# An antibody Fv against a stress-response A/B barrel domain-containing protein

Target sequence: MRIFGFGEGLARGLGFVSGGDFPRNAIRIFSVKDMLTHIVIFRTRNADKVGLLREGVETLRAIDGVKFFHCGAPVPSQRPVVDDFFDVALVVAFENDEDGLARYASHPVHVNFVENYLKPAGGKLLVYDVK

Starting Fv: VH: EVKLVESGGGLVQPGGSLKLSCAASGITLSGYTMSWVRQTPEKRLEWVAYISGSGSKTYYPDTVKGRFTISRDNAKNSLYLQMSSLRSEDTAMYYCARGDKYGGKKSAMDVWGAGTTVTVSS VL: DIQMTQSPSSLSASLGGKVTITCKASQDIFILVAWYQHKPGKGPRLLIQYSTIRGPDIPSRFTGSGSGRDYSFSISNLEPEDIAIYYCLQLKIPYTFGGGTQLEIK

Predicted structure:
Amino acid sequence: MRIFGFGEGLARGLGFVSGGDFPRNAIRIFSVKDMLTHIVIFRTRNADKVGLLREGVETLRAIDGVKFFHCGAPVPSQRPVVDDFFDVALVVAFENDEDGLARYASHPVHVNFVENYLKPAGGKLLVYDVK
Amino acid sequence: EVKLVESGGGLVQPGGSLKLSCAASGITLSGYTMSWVRQTPEKRLEWVAYISGSGSKTYYPDTVKGRFTISRDNAKNSLYLQMSSLRSEDTAMYYCARGDKYGGKKSAMDVWGAGTTVTVSS
Amino acid sequence: DIQMTQSPSSLSASLGGKVTITCKASQDIFILVAWYQHKPGKGPRLLIQYSTIRGPDIPSRFTGSGSGRDYSFSISNLEPEDIAIYYCLQLKIPYTFGGGTQLEIK
């Protein structure tokens, strides 16, 4: 199933996508643990900083509680539904979503990433948190 | 400020048992991972036990697994190490150490006590 | 278990000088390393974590670097208070320390 957004690019958590449901009825109500998936799309103001930014994003792999980690570049596409106008994408997932996100956000590696990699790269980012 | 004070060390014969305590003050232990680390007479540092903030997960190196048990009592703001089947190679200064606030096991230990000595000798 | 091979086992250096201590991991630990200072009668003191990040209130003359399996720790502008044993620690359970480096200052 797929979902189409309005217009170009990613909207902040509220795009429309046609093609069916991604059901939340698979929620594991009988589990005390939920996975939180943190998705970040980075577009730098300065193309010369893409390498530095990606190096910085890779350091986030050291943060404890990460169950899945992928950092990548866009795959160019002629398909209109594919938004390939970004420089770096991060997908990371945690158990115990509230503690995991708090640990991630305050972690020394994350603080260092923001100050020494993200701020110098500048530009925009879009964040999607999925449960 | 967090302060960690170990106690319960002493002289014990091989095969004996000993229980170490670590009292924390300045904050509640709840939410912090904790470890025991020892320094041998040869000045090697060895990690010997880890416990999660809630106490639900514990880890040990093979050298002490099955002989040492780490536990905590968050209501008493305390950490424990129950040692059994003690051997001469367990002779060391034992430190209590604070880890990550939210249960991280890839985090450095940032607050340490001054240690308590365990001597295993005939 | 991941072994940490720390070098050298002892060092002697002059006040105001610089020393460098290394640790080599038996496998890639991807910046999961910390550096400690240990003085008699006290618990170890965290200096550096995650290869390069100083702990709070740690002077900038303490620095760390490295990635993969190869990590370095340096002290510049050596002071008498720097006399201690220094250890690296890899941060993947089961945690393992390097063998330590005794620093002396003339």

The target was a stress-response A/B barrel domain-containing protein from unclassified Verrucomicrobiota. The site comprised two stretches of helix and loop, E58 to G65 and R103 to N112. Antibody residues are marked heavy or light, and unmarked residues belong to the target. Numbering is sequential along each chain. All structures and changes in binding were computed, not measured.

In the starting model, CDR-H3 met R103 through heavy Y102, and D64 through heavy K105 and heavy K106. Light F30, light I31 and light L32 of CDR-L1 covered the helical surface from E58 to A62. Light Y50 and light I53 of CDR-L2, with the framework residue light Q49, lay against H107, P108, V109 and N112.

## CDR-H3 and CDR-L2 across the site

Once heavy K106->R + heavy A108->V was in the sequence, predicted affinity was higher, and this variant became the running best. The lysine had simply rested against D64. The arginine kept that contact, hydrogen-bonded to the main chain of R61 and A62, and bonded to D64 through its own backbone. Heavy G104 also gained a backbone bond to D64, while heavy position 108 had no stable target contact before or after. Arginine's multiple donors suit exposed carbonyls and plausibly explained the gain, although neither replacement was tested alone.

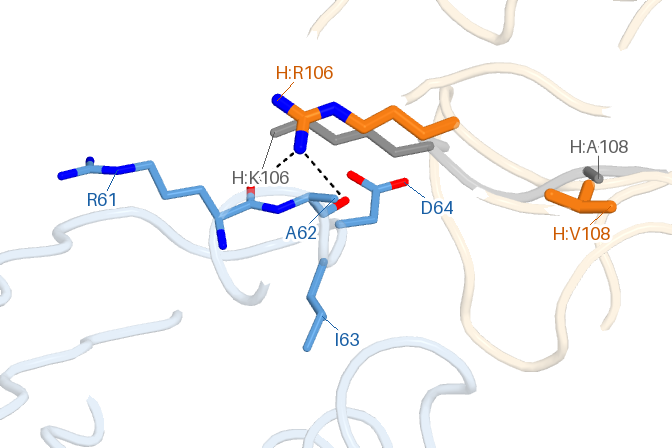
Heavy K106->R + heavy A108->V near R61, A62, I63 and D64, with old side chains in gray, new ones in orange and target residues in blue. These views use one predicted model apiece and draw its polar contacts as dashes; the text follows the consensus of the predictions, so the two can differ.

Heavy Y102->N + light I53->Y, when placed in the running best, shifted predicted binding very unfavorably. Heavy Y102 had leaned on D99 and R103, and light I53 on P108, V109 and N112. The variant could not be positioned reliably, so its contacts were unknown. Loss of an aromatic surface at one position, or crowding by a new one at the other, may have been responsible.

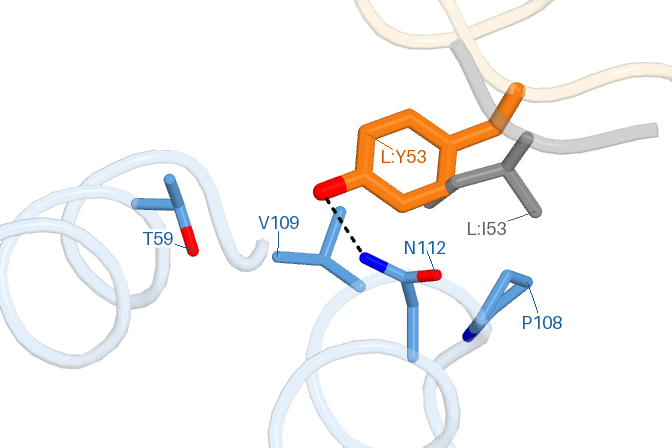
Light I53->Y with target residues T59, P108, V109 and N112.

Relative to the running best, heavy G104->R + heavy R106->V made the modelled interaction far weaker. Both original residues had bonded to D64 through their backbones, and no dependable arrangement emerged for the variant. Valine cannot reproduce arginine's side-chain bonds to R61 and A62, a likely cost, though the bulk and charge added at heavy position 104 could also have contributed.

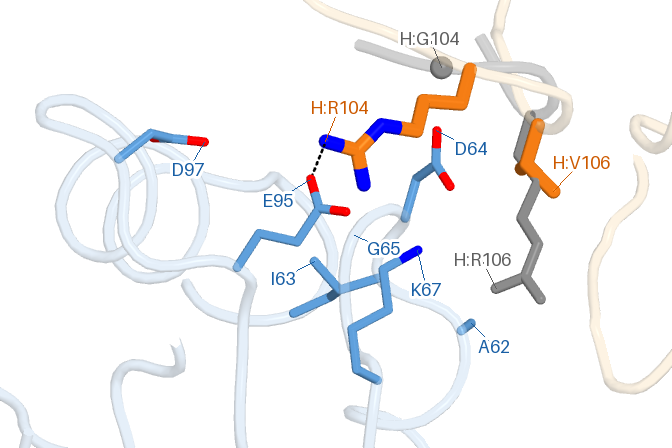
Heavy G104->R + heavy R106->V with target residues A62 to G65, K67, E95 and D97.

For heavy G104->M + light T52->S, predicted binding moved in neither direction, and the running best was retained. Methionine preserved the backbone bond to D64 and added packing against D64 and R103. Neither threonine nor serine at light position 52 engaged the target steadily. Extra contact thus brought no evident benefit in this pairing.

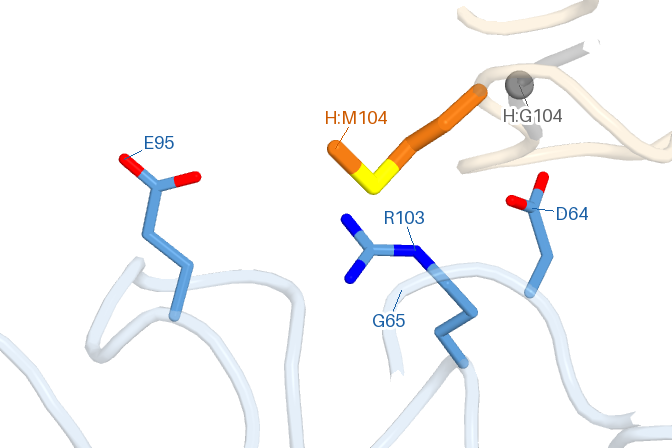
Heavy G104->M with target residues D64, G65, E95 and R103.

With heavy K105->S + light Y50->R in the sequence, expected affinity was much lower. Heavy K105 had made a backbone bond to D64, while light Y50 had hydrogen-bonded to H107 and lain against H107 and V109. The new complex was too uncertain to interpret. Because serine can make the same backbone bond, the likelier cause was the exchange of a flat ring for a flexible cation beside the nonpolar V109.

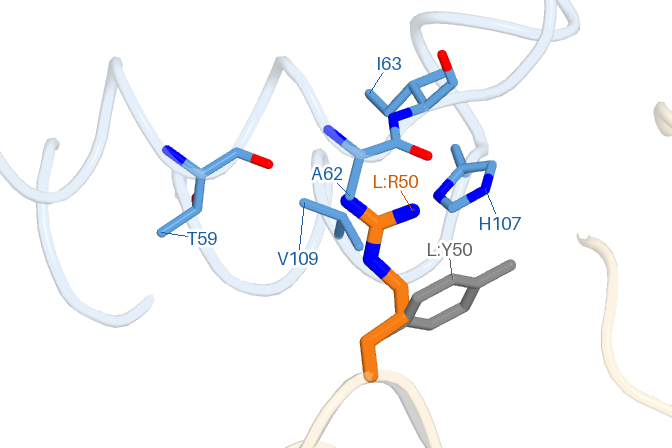
Light Y50->R, with the variant laid onto the earlier design's pose, beside T59, A62, I63, H107 and V109.

## The D64 loop and positions outside the contact surface

Placing heavy K105->E + light V33->L in the running best shifted predicted binding favorably, and both replacements were carried forward. Glutamate only grazed D64, where lysine had made a backbone bond, and light position 33 had no persistent target contact in either form. These contacts did not explain the gain, but a positive charge at heavy position 105 was evidently dispensable in the models.

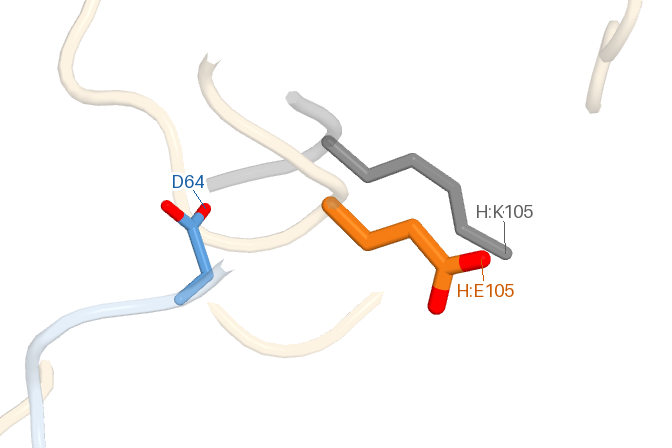
Heavy K105->E beside target residue D64.

Compared with the running best, heavy T58->K + light T52->S made the computed interaction neither appreciably stronger nor weaker, and was not kept. Heavy position 58, in CDR-H2, formed no lasting contact with either side chain. Serine gave up the marginal contact between light T52 and N112, which appeared to matter little.

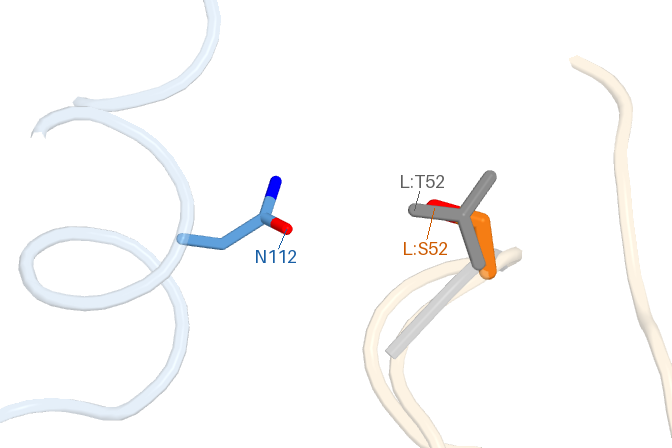
Light T52->S beside target residue N112.

For heavy T58->K + light I93->L, the direction of predicted binding was downward. Neither position held the target before or after, yet heavy G104 and heavy R106 lost their backbone bonds to D64, and light F30 lost its packing against T59. Since heavy T58->K had been tolerated in the preceding variant, an indirect effect of the altered branching in CDR-L3 was the more plausible cause.

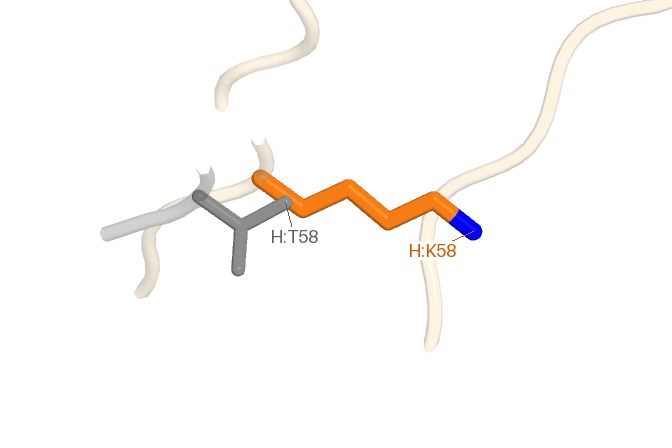
Heavy T58->K, with no target residue near enough to be drawn.

Once heavy M34->S + heavy G104->M was introduced, predicted affinity was higher, giving a new running best. Heavy M104 kept the backbone bond to D64 and laid its side chain against that residue. Heavy position 34, in CDR-H1, made no steady target contact either way. The same methionine had earlier been part of a neutral pair, so the gain may have depended on heavy S34 or on the replacements adopted in between.

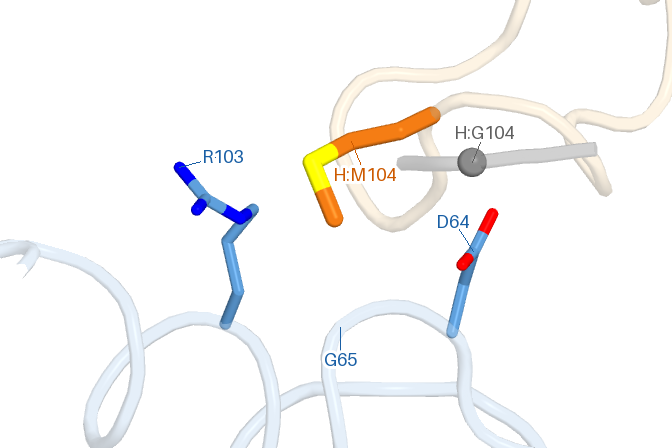
Heavy G104->M with target residues D64, G65 and R103.

## The two helices and the CDR-H3 contacts

Heavy Y102->R + light I53->V, when placed in the running best, shifted modelled binding sharply for the worse. Heavy Y102 had by then settled against S106, and light I53 spanned V109 and N112. The variant yielded no trustworthy placement. Arginine may have been repelled by the nearby R103, while the shorter valine offered less nonpolar surface.

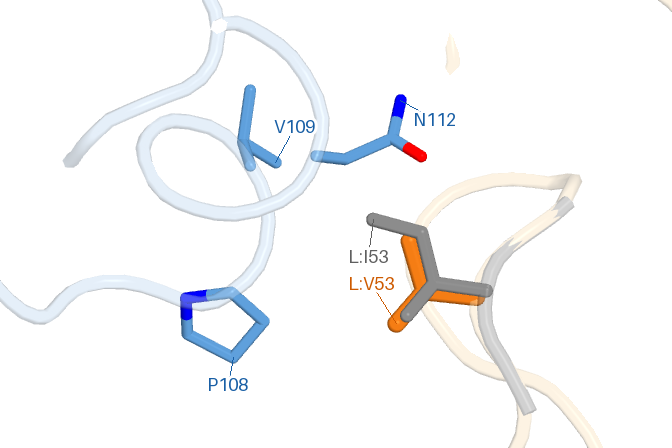
Light I53->V, with the variant laid onto the earlier design's pose, beside P108, V109 and N112.

Relative to the running best, the double reversion heavy M104->G + light L33->V made the predicted interaction weaker. Glycine merely brushed D64, lacking both the packing and the backbone bond seen with methionine. Light position 33 again had no stable contact. This supported keeping heavy M104 and light L33 together, without separating their contributions.

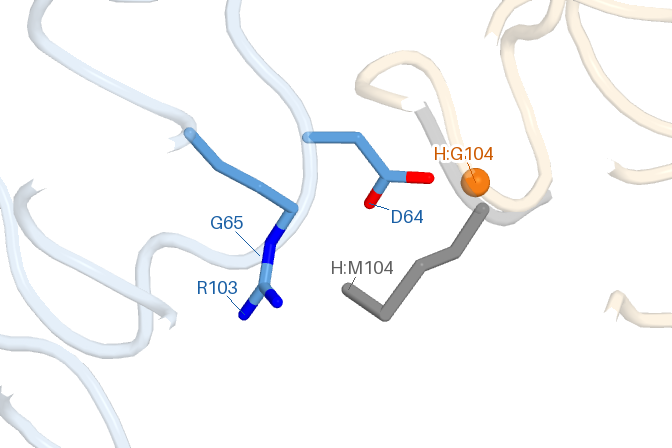
Heavy M104->G with target residues D64, G65 and R103.

For heavy K101->M + light F30->G, computed binding moved steeply downward. Light F30 had covered T59, R61 and A62, whereas glycine held none of them, and the Fv adopted a different pose. Heavy position 101 lacked steady target contact in both designs. The phenyl ring probably helped seat CDR-L1 on the helix, although an indirect effect through CDR-H3 was not excluded.

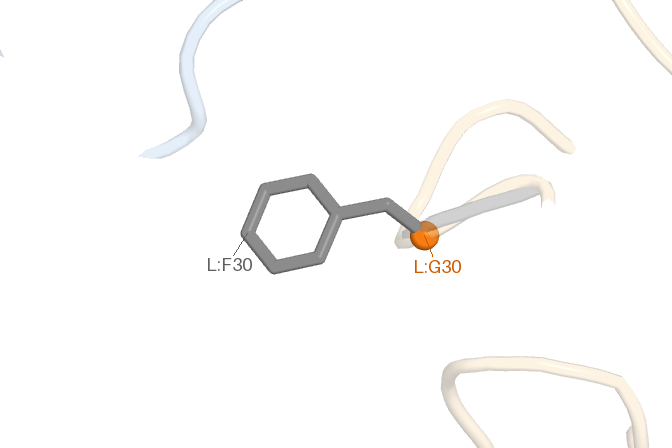
Light F30->G, with the old binder laid onto the new pose and no target residue near enough to be drawn.

With heavy Y102->M + light I53->V in the sequence, expected affinity was lower. Methionine lay against R103 instead of S106, and valine retained N112 but lost V109. Heavy M104 also lost its packing against D64, and heavy R106 its bond to the R61 main chain. This variant differed from heavy Y102->R + light I53->V only at heavy position 102, so its milder decline showed that methionine was better tolerated there than arginine, consistent with charge repulsion.

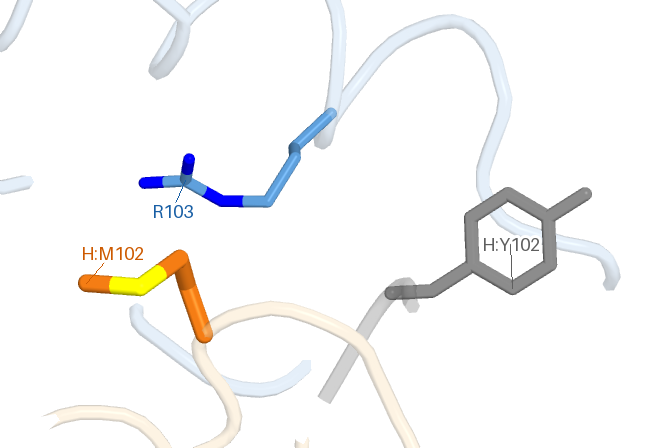
Heavy Y102->M, with the old binder laid onto the new pose, beside R103.

Heavy R106->E + light I53->M, introduced into the running best, shifted predicted binding very unfavorably. Heavy R106 had engaged R61, A62 and D64, and light I53 had covered V109 and N112, but the new contacts could not be assigned with confidence. A glutamate side chain cannot donate bonds to carbonyls and would be expected to repel D64. The more flexible methionine may have added to the loss.

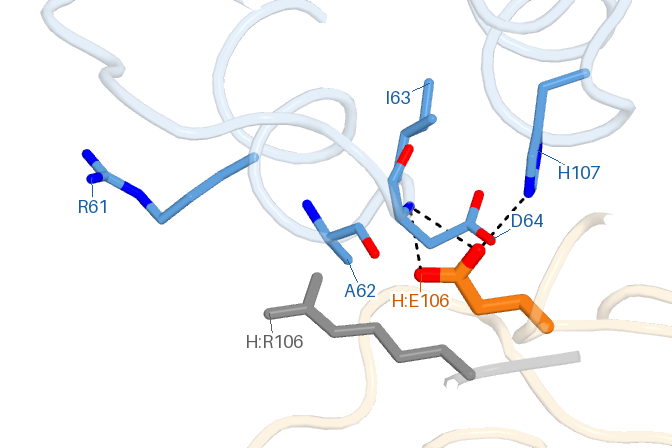
Heavy R106->E with target residues R61 to D64 and H107.

## The interface as a whole

The best design overall carried heavy M34->S + heavy G104->M + heavy K105->E + heavy K106->R + heavy A108->V + light V33->L. It was predicted to bind far better than the starting Fv, and its interface was modelled with moderate confidence.

Final Fv: VH: EVKLVESGGGLVQPGGSLKLSCAASGITLSGYTSSWVRQTPEKRLEWVAYISGSGSKTYYPDTVKGRFTISRDNAKNSLYLQMSSLRSEDTAMYYCARGDKYGMERSVMDVWGAGTTVTVSS VL: DIQMTQSPSSLSASLGGKVTITCKASQDIFILLAWYQHKPGKGPRLLIQYSTIRGPDIPSRFTGSGSGRDYSFSISNLEPEDIAIYYCLQLKIPYTFGGGTQLEIK

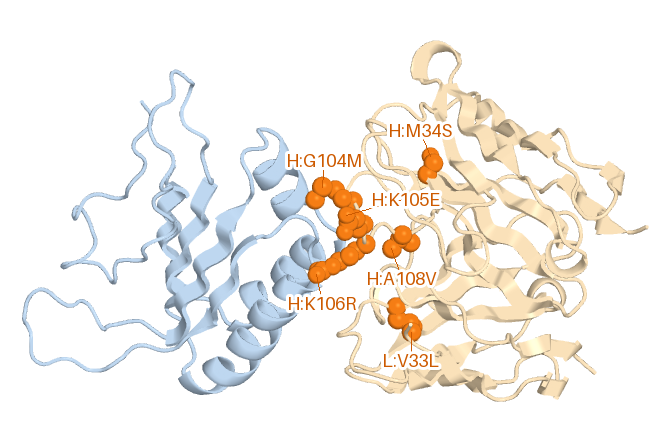
The final complex, with the target in pale blue, the binder in pale orange and side chains that differ from the start as orange spheres.

The predictions favored a CDR-H3 that bonded to D64 through the backbone of heavy positions 104 to 106, with arginine at heavy 106 reaching the main chain of R61 and A62. Methionine at heavy 104 and glutamate at heavy 105 were compatible with this arrangement. On the helices, they favored aromatic or nonpolar side chains: light F30, light I31 and light L32 around A62, light Y50 against V109 with a hydrogen bond to the neighboring H107, light I53 across V109 and N112, and heavy Y102 at S106.

Because replacements came in pairs, individual liabilities remained inferences. The predictions argued against valine or glutamate at heavy 106, arginine at heavy 102 or light 50, and removal of the ring at light 30. They also favored leaving heavy Y102, light I53 and even the noncontacting light I93 in place, since every variant that altered them fared worse.